Mutating a nanobody against a Thiothrix response regulator

The target is a response regulator from Thiothrix, possibly a single domain of it: MAKILVVDDDKLTRMMLNDALSEAGHQVIEADDGKKVATLLKQHFPHILITDIIMPDQEGIETILQMKREHPALPIIAISGHYNYLKMAETFGASAIMLKPIDEAQLLKNIDELLASL

The starting nanobody, numbered sequentially along its chain: EVQLVESGGGLVRAGGSLRLSCAASLRPSSDIEQAFGWFRQDPGKEREFVAAINWSNGRTSYPDSVKGRFTISKDNARNAVYLQMNNLKPEDTAVYYCAVFSYYLKEFKIQEYWGQGTQVTVSS

This is the structural model for those sequences.
């Protein structure tokens, strides 16, 4: 299936996403901090980045902008409990946005659509 | 520094239209990625996102509350953005702010610049 990097500082959200994605046959790489994203991309070459946009130390919007510059083909799914922040993430180039709490069926559908367009 | 000047606000009846304009004093360079946005705020409340446009590629975003009624557009030659507001409702009454979010590629930082705001009042 695919290798997916999941970034969220909330452990329960990371566990739920890992469980759903792994059950669908994807390989999941986790990070609890946006600062780790650049390193993990170089180490694992994931097909998709899923990132929370509000995290300690580095805002997710800055992460999206950095990744679109450095890895322009990498699809990014932005997640947040904050609708206005998701709309800014979409404006700056997130490939999909999802409001928490995450609908697992919609998440898997978004992933399938993004993988099909690679 | 970037200076933003909003115009086009005013009083309009419900169902009417207004066009807001926002002119920026500084053209972006190739080392800066920018998005322009419109936000609105009632006194004592948080600012609400209304519309945004990516300056480079024209990608737009809207909340559901205005989607289909409001349109953001840009004019590269005038370094300006516009918000066309159609089918206005009393709940659209607010101070509307233009903002620029600039990502400086060499510094890996975002800077926000905000206008002074323009009042939009929609009477029933």
């Amino acid at each position: 299936m695919a290798k997916i990097l999941v970034v969220d500082d909330d452990k329960l959200t990371r566990m739920m996403l890992n469980d759903a994605l792994s059950e669908a046959g994807h390989q999941v790489i986790e990070a609890d901090d946006g600062k780790k994203v650049a390193t993990l991309l170089k180490q694992h070459f994931p097909h998709i980045l899923i990132t929370d946009i509000i995290m300690p130390d580095q805002e997710g919007i800055e992460t999206i902008l950095q990744m679109k510059r450095e890895h322009p083909a990498l699809p990014i799914i932005a997640i947040s409990g904050h609708y206005n922040y998701l709309k800014m993430a979409e404006t700056f180039g997130a490939s999909a946005i999802m409001l928490k709490p995450i609908d697992e069926a919609q998440l898997l559908k978004n992933i399938d659509e993004l993988l099909a367009s690679l | 520094e970037v200076q933003l000047v909003e115009s086009g606000g005013g009083l309009v009846r419900a169902g009417g239209s207004l066009r807001l304009s926002c002119a920026a004093s500084l053209r972006p360079s190739s080392d800066i990625e920018q998005a322009f946005g419109w936000f609105r705020q009632d006194p004592g409340k948080e600012r609400e996102f209304v519309a945004a446009i990516n300056w480079s590629n024209g990608r737009t975003s809207y909340p559901d509350s205005v989607k289909g009624r409001f349109t953001i557009s840009k004019d590269n030659a005038r370094n300006a953005v516009y918000l066309q507001m159609n089918n206005l409702k009393p709940e659209d009454t607010a101070v509307y702010y233009c903002a620029v979010f600039s990502y400086y590629l060499k510094e890996f930082k975002i800077q926000e610049y905000w206008g002074q705001g323009t009042q939009v009042t929609v009477s029933s």

All structures and binding effects described here are predicted by computation, not measured in the laboratory.

The first trial puts phenylalanine in place of Tyr103 in the nanobody's CDR3, and predicted affinity is essentially unchanged. The mutation removes a hydroxyl and keeps the ring. Neither version has a reliable placement on the target, so there are no contacts to compare, and the starting design remains the parent.

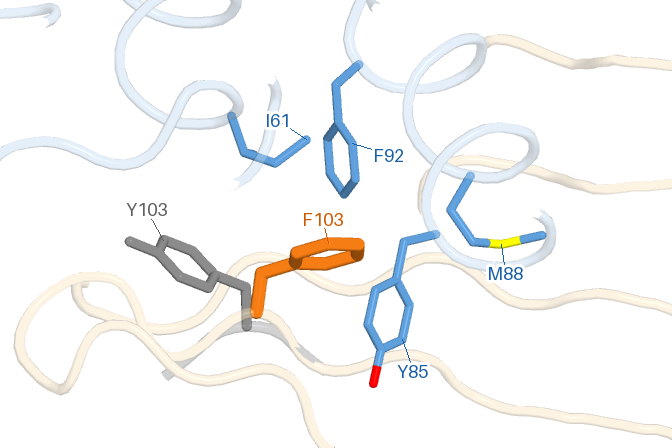
Phenylalanine (orange) in place of Tyr103 (gray), with the parent overlaid on the variant's pose and target residues Ile61, Tyr85, Met88 and Phe92 in blue. The close-ups each come from a single predicted structure, whose polar contacts are dashed; the description keeps to bonds found in a majority of the models.

Leucine in place of Ile110, also in CDR3, gives a predicted gain. Where the parent had no dependable binding mode, Leu110 now rests against the target's Gln58, Ile61 and Glu62, with a backbone hydrogen bond to Glu62. The two side chains are equally large and similarly hydrophobic, so the difference is probably shape: leucine branches one carbon farther from the backbone, which may let it fit more closely. This variant becomes the parent.

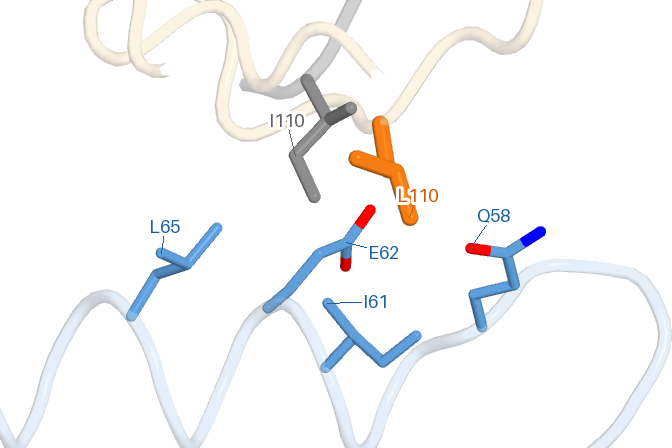
Leucine in place of Ile110, with target residues Gln58, Ile61, Glu62 and Leu65.

With phenylalanine in place of Pro28 in CDR1, predicted affinity is lower. Pro28 makes no consistent contact with the target, yet the variant cannot be placed with confidence. The contacts do not explain this, though proline's restraint on the backbone may help shape the loop.

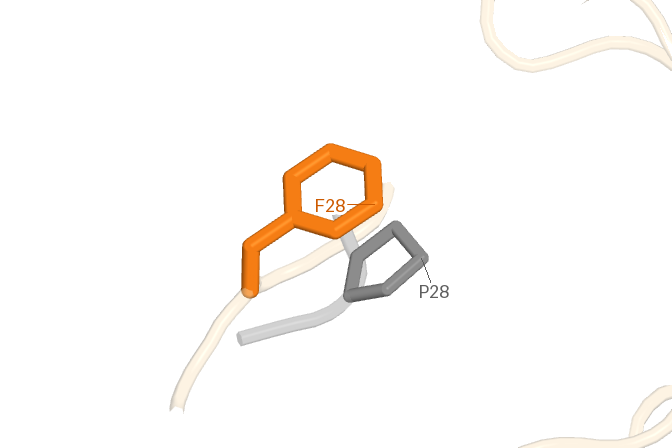
Phenylalanine in place of Pro28, with the variant overlaid on the parent's pose and no target residue near enough to draw.

The next trial, leucine in place of Ala52 in CDR2, brings a large predicted loss. The alanine's methyl group lies against the target's Met88 and Thr91, and with leucine the binding mode becomes uncertain. A hydrophobic side chain suits a methionine neighbor, but there is probably no room for a larger one.

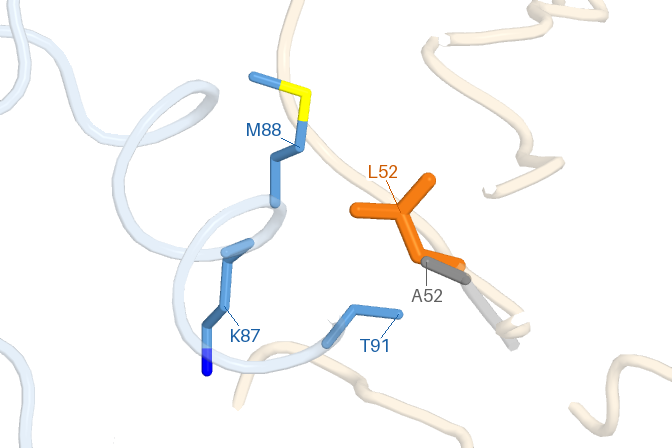
Leucine in place of Ala52, with target residues Lys87, Met88 and Thr91.

Threonine in place of Lys109 in CDR3 leaves predicted affinity much lower. Lys109 only grazes the target's Glu62, so direct contact hardly accounts for the variant's lack of a settled pose. The positive charge may be useful near that glutamate, or a branched residue may disturb the loop beside Leu110.

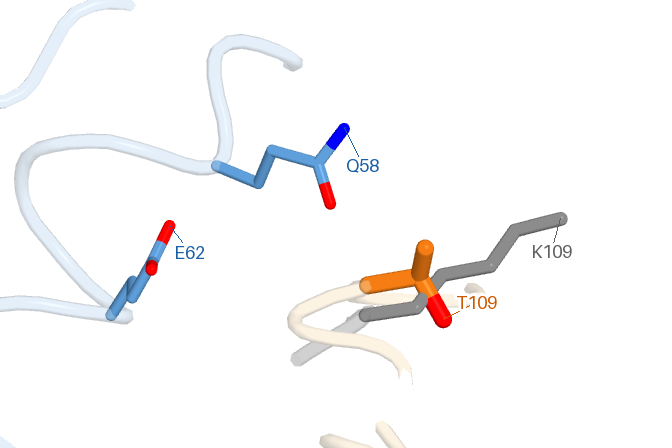
Threonine in place of Lys109, with target residues Gln58 and Glu62.

For phenylalanine in place of Ile53 in CDR2, the predicted loss is large. Ile53 has only a glancing contact with the target's Thr91, too little to explain why the complex becomes ill defined. Perhaps the bulky ring shifts its neighbors, Ala52 and Asn54, which both meet that threonine.

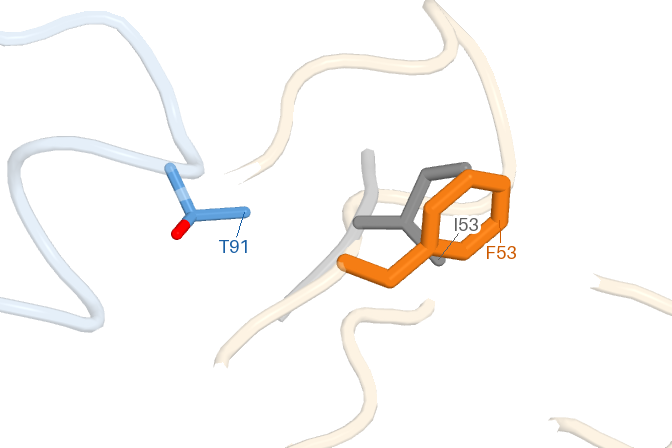
Phenylalanine in place of Ile53, with target residue Thr91.

Arginine in place of Glu112 in CDR3 lowers predicted affinity sharply. The parent's glutamate hydrogen-bonds to the target's Gln58, while the variant finds no reliable position. Arginine is longer, oppositely charged and a hydrogen-bond donor, so it is probably a poor substitute where an acceptor serves.

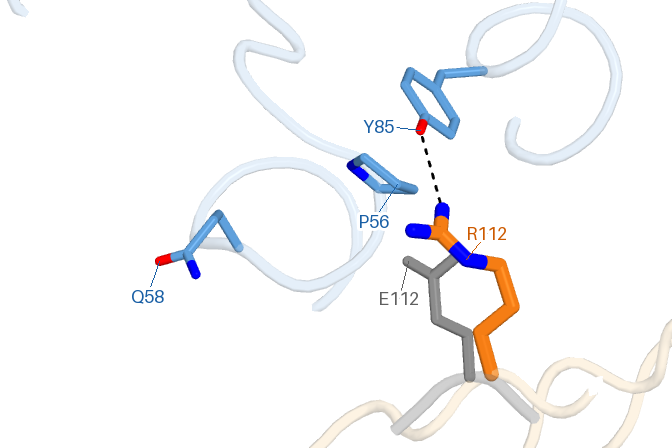
Arginine in place of Glu112, with target residues Pro56, Gln58 and Tyr85.

Tyrosine in place of Leu110 gives a predicted loss. Leucine's fit against the target's Gln58, Ile61 and Glu62 gives way to an uncertain pose. Given the earlier result with isoleucine, this spot seems sensitive to shape, and a long, flat ring may not sit where leucine's forked tip does.

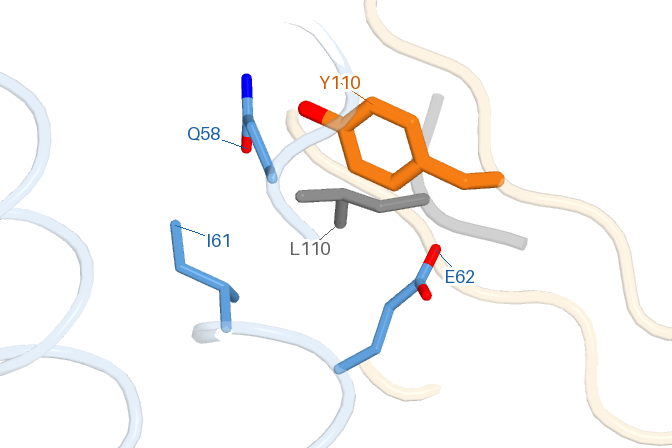
Tyrosine in place of Leu110, with the variant overlaid on the parent's pose beside target residues Gln58, Ile61 and Glu62.

When the mutation is arginine in place of Ser61 in CDR2, predicted affinity is far lower. The serine hydrogen-bonds to the target's Glu90, and the arginine variant has no dependable placement. Arginine could in principle form a salt bridge with that glutamate, but it is likely too long for a gap that a small hydroxyl already spans.

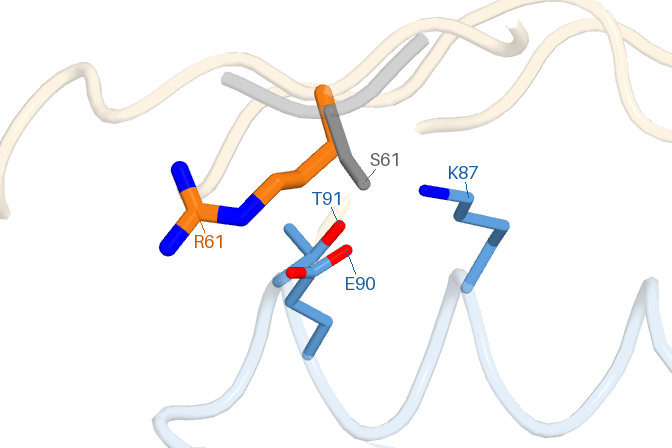
Arginine in place of Ser61, with target residues Lys87, Glu90 and Thr91.

Threonine in place of Leu110 produces a large predicted loss. No well-defined contacts replace those that leucine makes with the target's Gln58, Ile61 and Glu62. Threonine branches near the backbone, like isoleucine, and is also smaller and polar. Taken together, the residues tried here suggest a need for a medium-sized hydrophobic side chain that branches farther out.

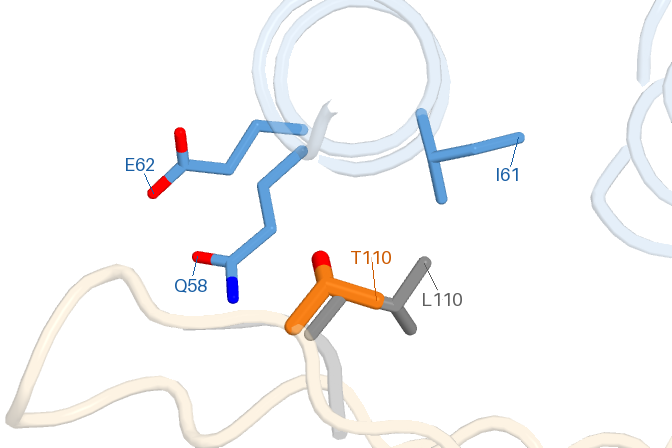
Threonine in place of Leu110, with target residues Gln58, Ile61 and Glu62.

With asparagine in place of Phe101 in CDR3, predicted affinity falls steeply. The parent's ring lies against Met88 and Phe92, a hydrophobic patch on a target helix, and without it the pose is unresolved. A small polar amide probably cannot cover that patch, and it is costly to bury without hydrogen-bond partners.

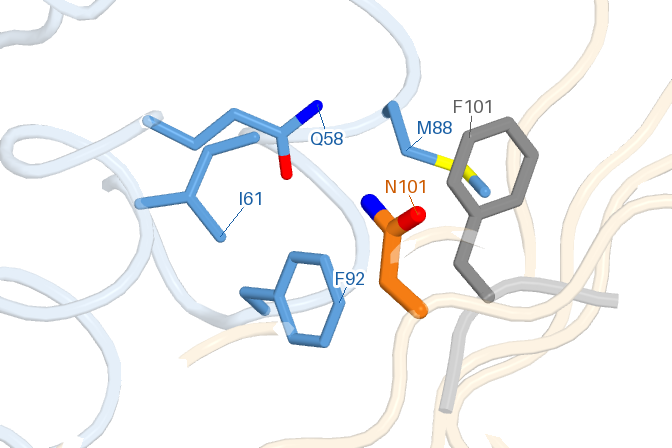
Asparagine in place of Phe101, with target residues Gln58, Ile61, Met88 and Phe92.

Glutamine in place of Asn54 in CDR2 results in a large predicted loss. Asn54 hydrogen-bonds to the backbone of the target's Thr91, whereas the variant has no trustworthy pose. The amide is the same but sits one carbon farther out, which suggests that reach matters: a helix backbone can do little to adjust to a longer partner.

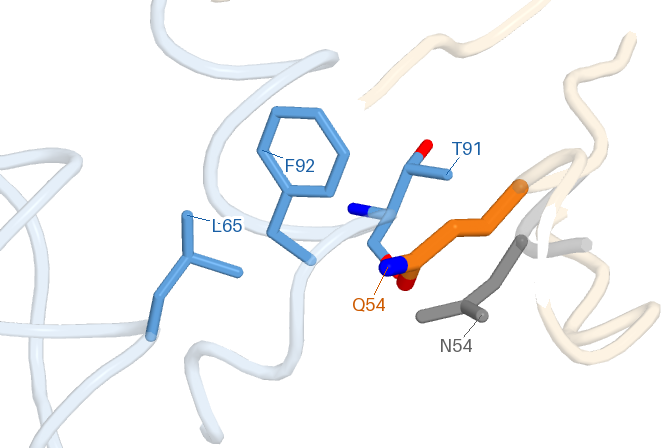
Glutamine in place of Asn54, with target residues Leu65, Thr91 and Phe92.

For phenylalanine in place of Leu105 in CDR3, predicted affinity is much higher. Leucine lies against the target's Arg69 alone, while the ring also reaches Leu65 and Gln66 on the same helix. A broad aromatic face suits both a hydrophobic neighbor and the flat groups of arginine and glutamine.

The nanobody's CDR1 engages further too: Asp31 forms a salt bridge with the target's Arg69, and Glu33 settles against its Leu65 and Phe92. The backbone hydrogen bond between Leu110 and the target's Glu62 is lost. The gain plausibly reflects this wider reseating as well as the ring itself, and the variant, carrying Leu110 and Phe105, becomes the parent.

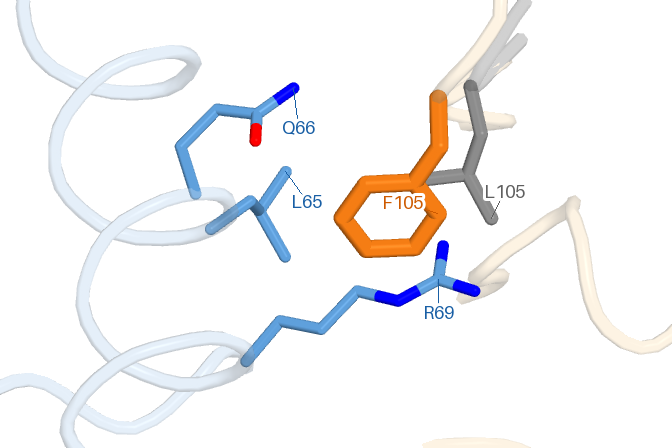
Phenylalanine in place of Leu105, with target residues Leu65, Gln66 and Arg69.

Glycine in place of Ala35 in CDR1 makes predicted affinity much lower. The alanine touches the target's Phe92, and the glycine variant cannot be positioned reliably. Losing the methyl group may leave a gap beside that ring, and glycine may also loosen the backbone.

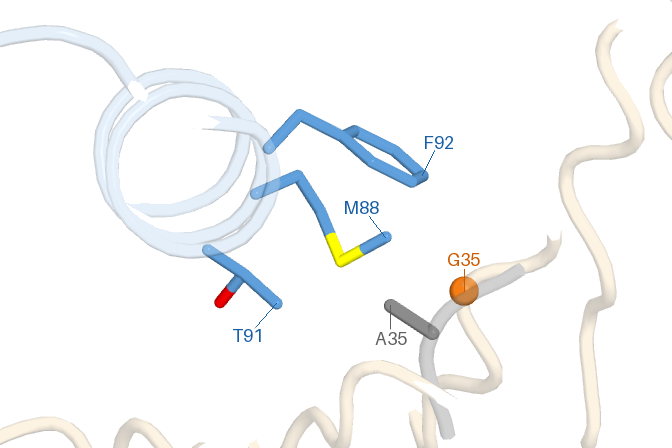
Glycine in place of Ala35, with target residues Met88, Thr91 and Phe92.

Glycine in place of Phe108 in CDR3 leaves predicted affinity about the same. The ring rests on the target's Gln66, while glycine merely brushes Glu62. Elsewhere, the nanobody's Phe105 loses contact with Leu65, and Leu110 regains its backbone hydrogen bond to Glu62. These changes may offset one another, or the ring may contribute little. The parent is kept.

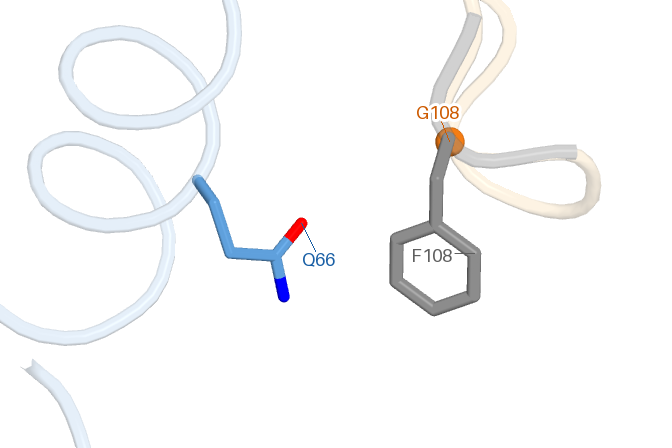
Glycine in place of Phe108, with target residue Gln66.

The best design has leucine in place of Ile110 and phenylalanine in place of Leu105. Its predicted affinity is far higher than that of the starting nanobody, although confidence in the modelled interface is only moderate. Its sequence is: EVQLVESGGGLVRAGGSLRLSCAASLRPSSDIEQAFGWFRQDPGKEREFVAAINWSNGRTSYPDSVKGRFTISKDNARNAVYLQMNNLKPEDTAVYYCAVFSYYFKEFKLQEYWGQGTQVTVSS

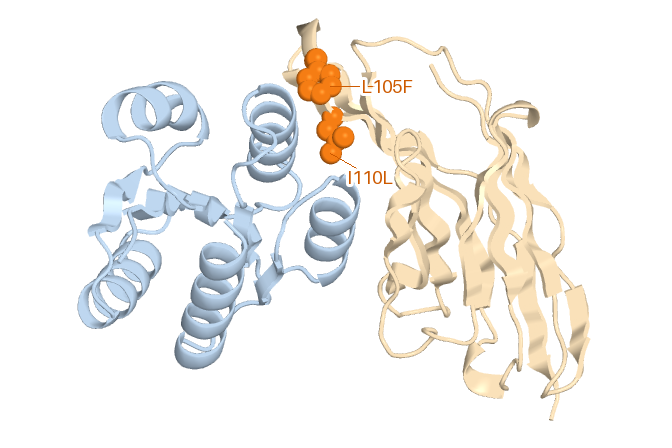
The final complex, with the target in pale blue, the nanobody in pale orange and the side chains of Phe105 and Leu110 as orange spheres.

On this target, the predictions favor covering two helical stretches, Ile61 to Arg69 and Tyr83 to Phe92, with closely fitted hydrophobic side chains. The nanobody does best with leucine at 110 against the target's Ile61, phenylalanine at 105 across Leu65, Gln66 and Arg69, and phenylalanine at 101 on Met88 and Phe92. Its alanines at 35 and 52 supply small contacts along the second stretch, where framework Phe49 also lies in the model, though it was never varied.

Around this core, the predictions favor polar groups of suitable length and charge. In the final model, the nanobody's Asn54 bonds to the backbone of the target's Thr91, Ser61 to Glu90 and Thr91, and Glu112 to Tyr85, while the untested Asp31 pairs with Arg69. They argue against the bulkier or longer replacements at nanobody positions 52, 53, 54 and 61, glycine at 35, asparagine at 101, tyrosine or threonine at 110, and charge reversal at 112. Pro28 and Lys109 also appear worth keeping despite having little or no contact, whereas Phe108 looks dispensable.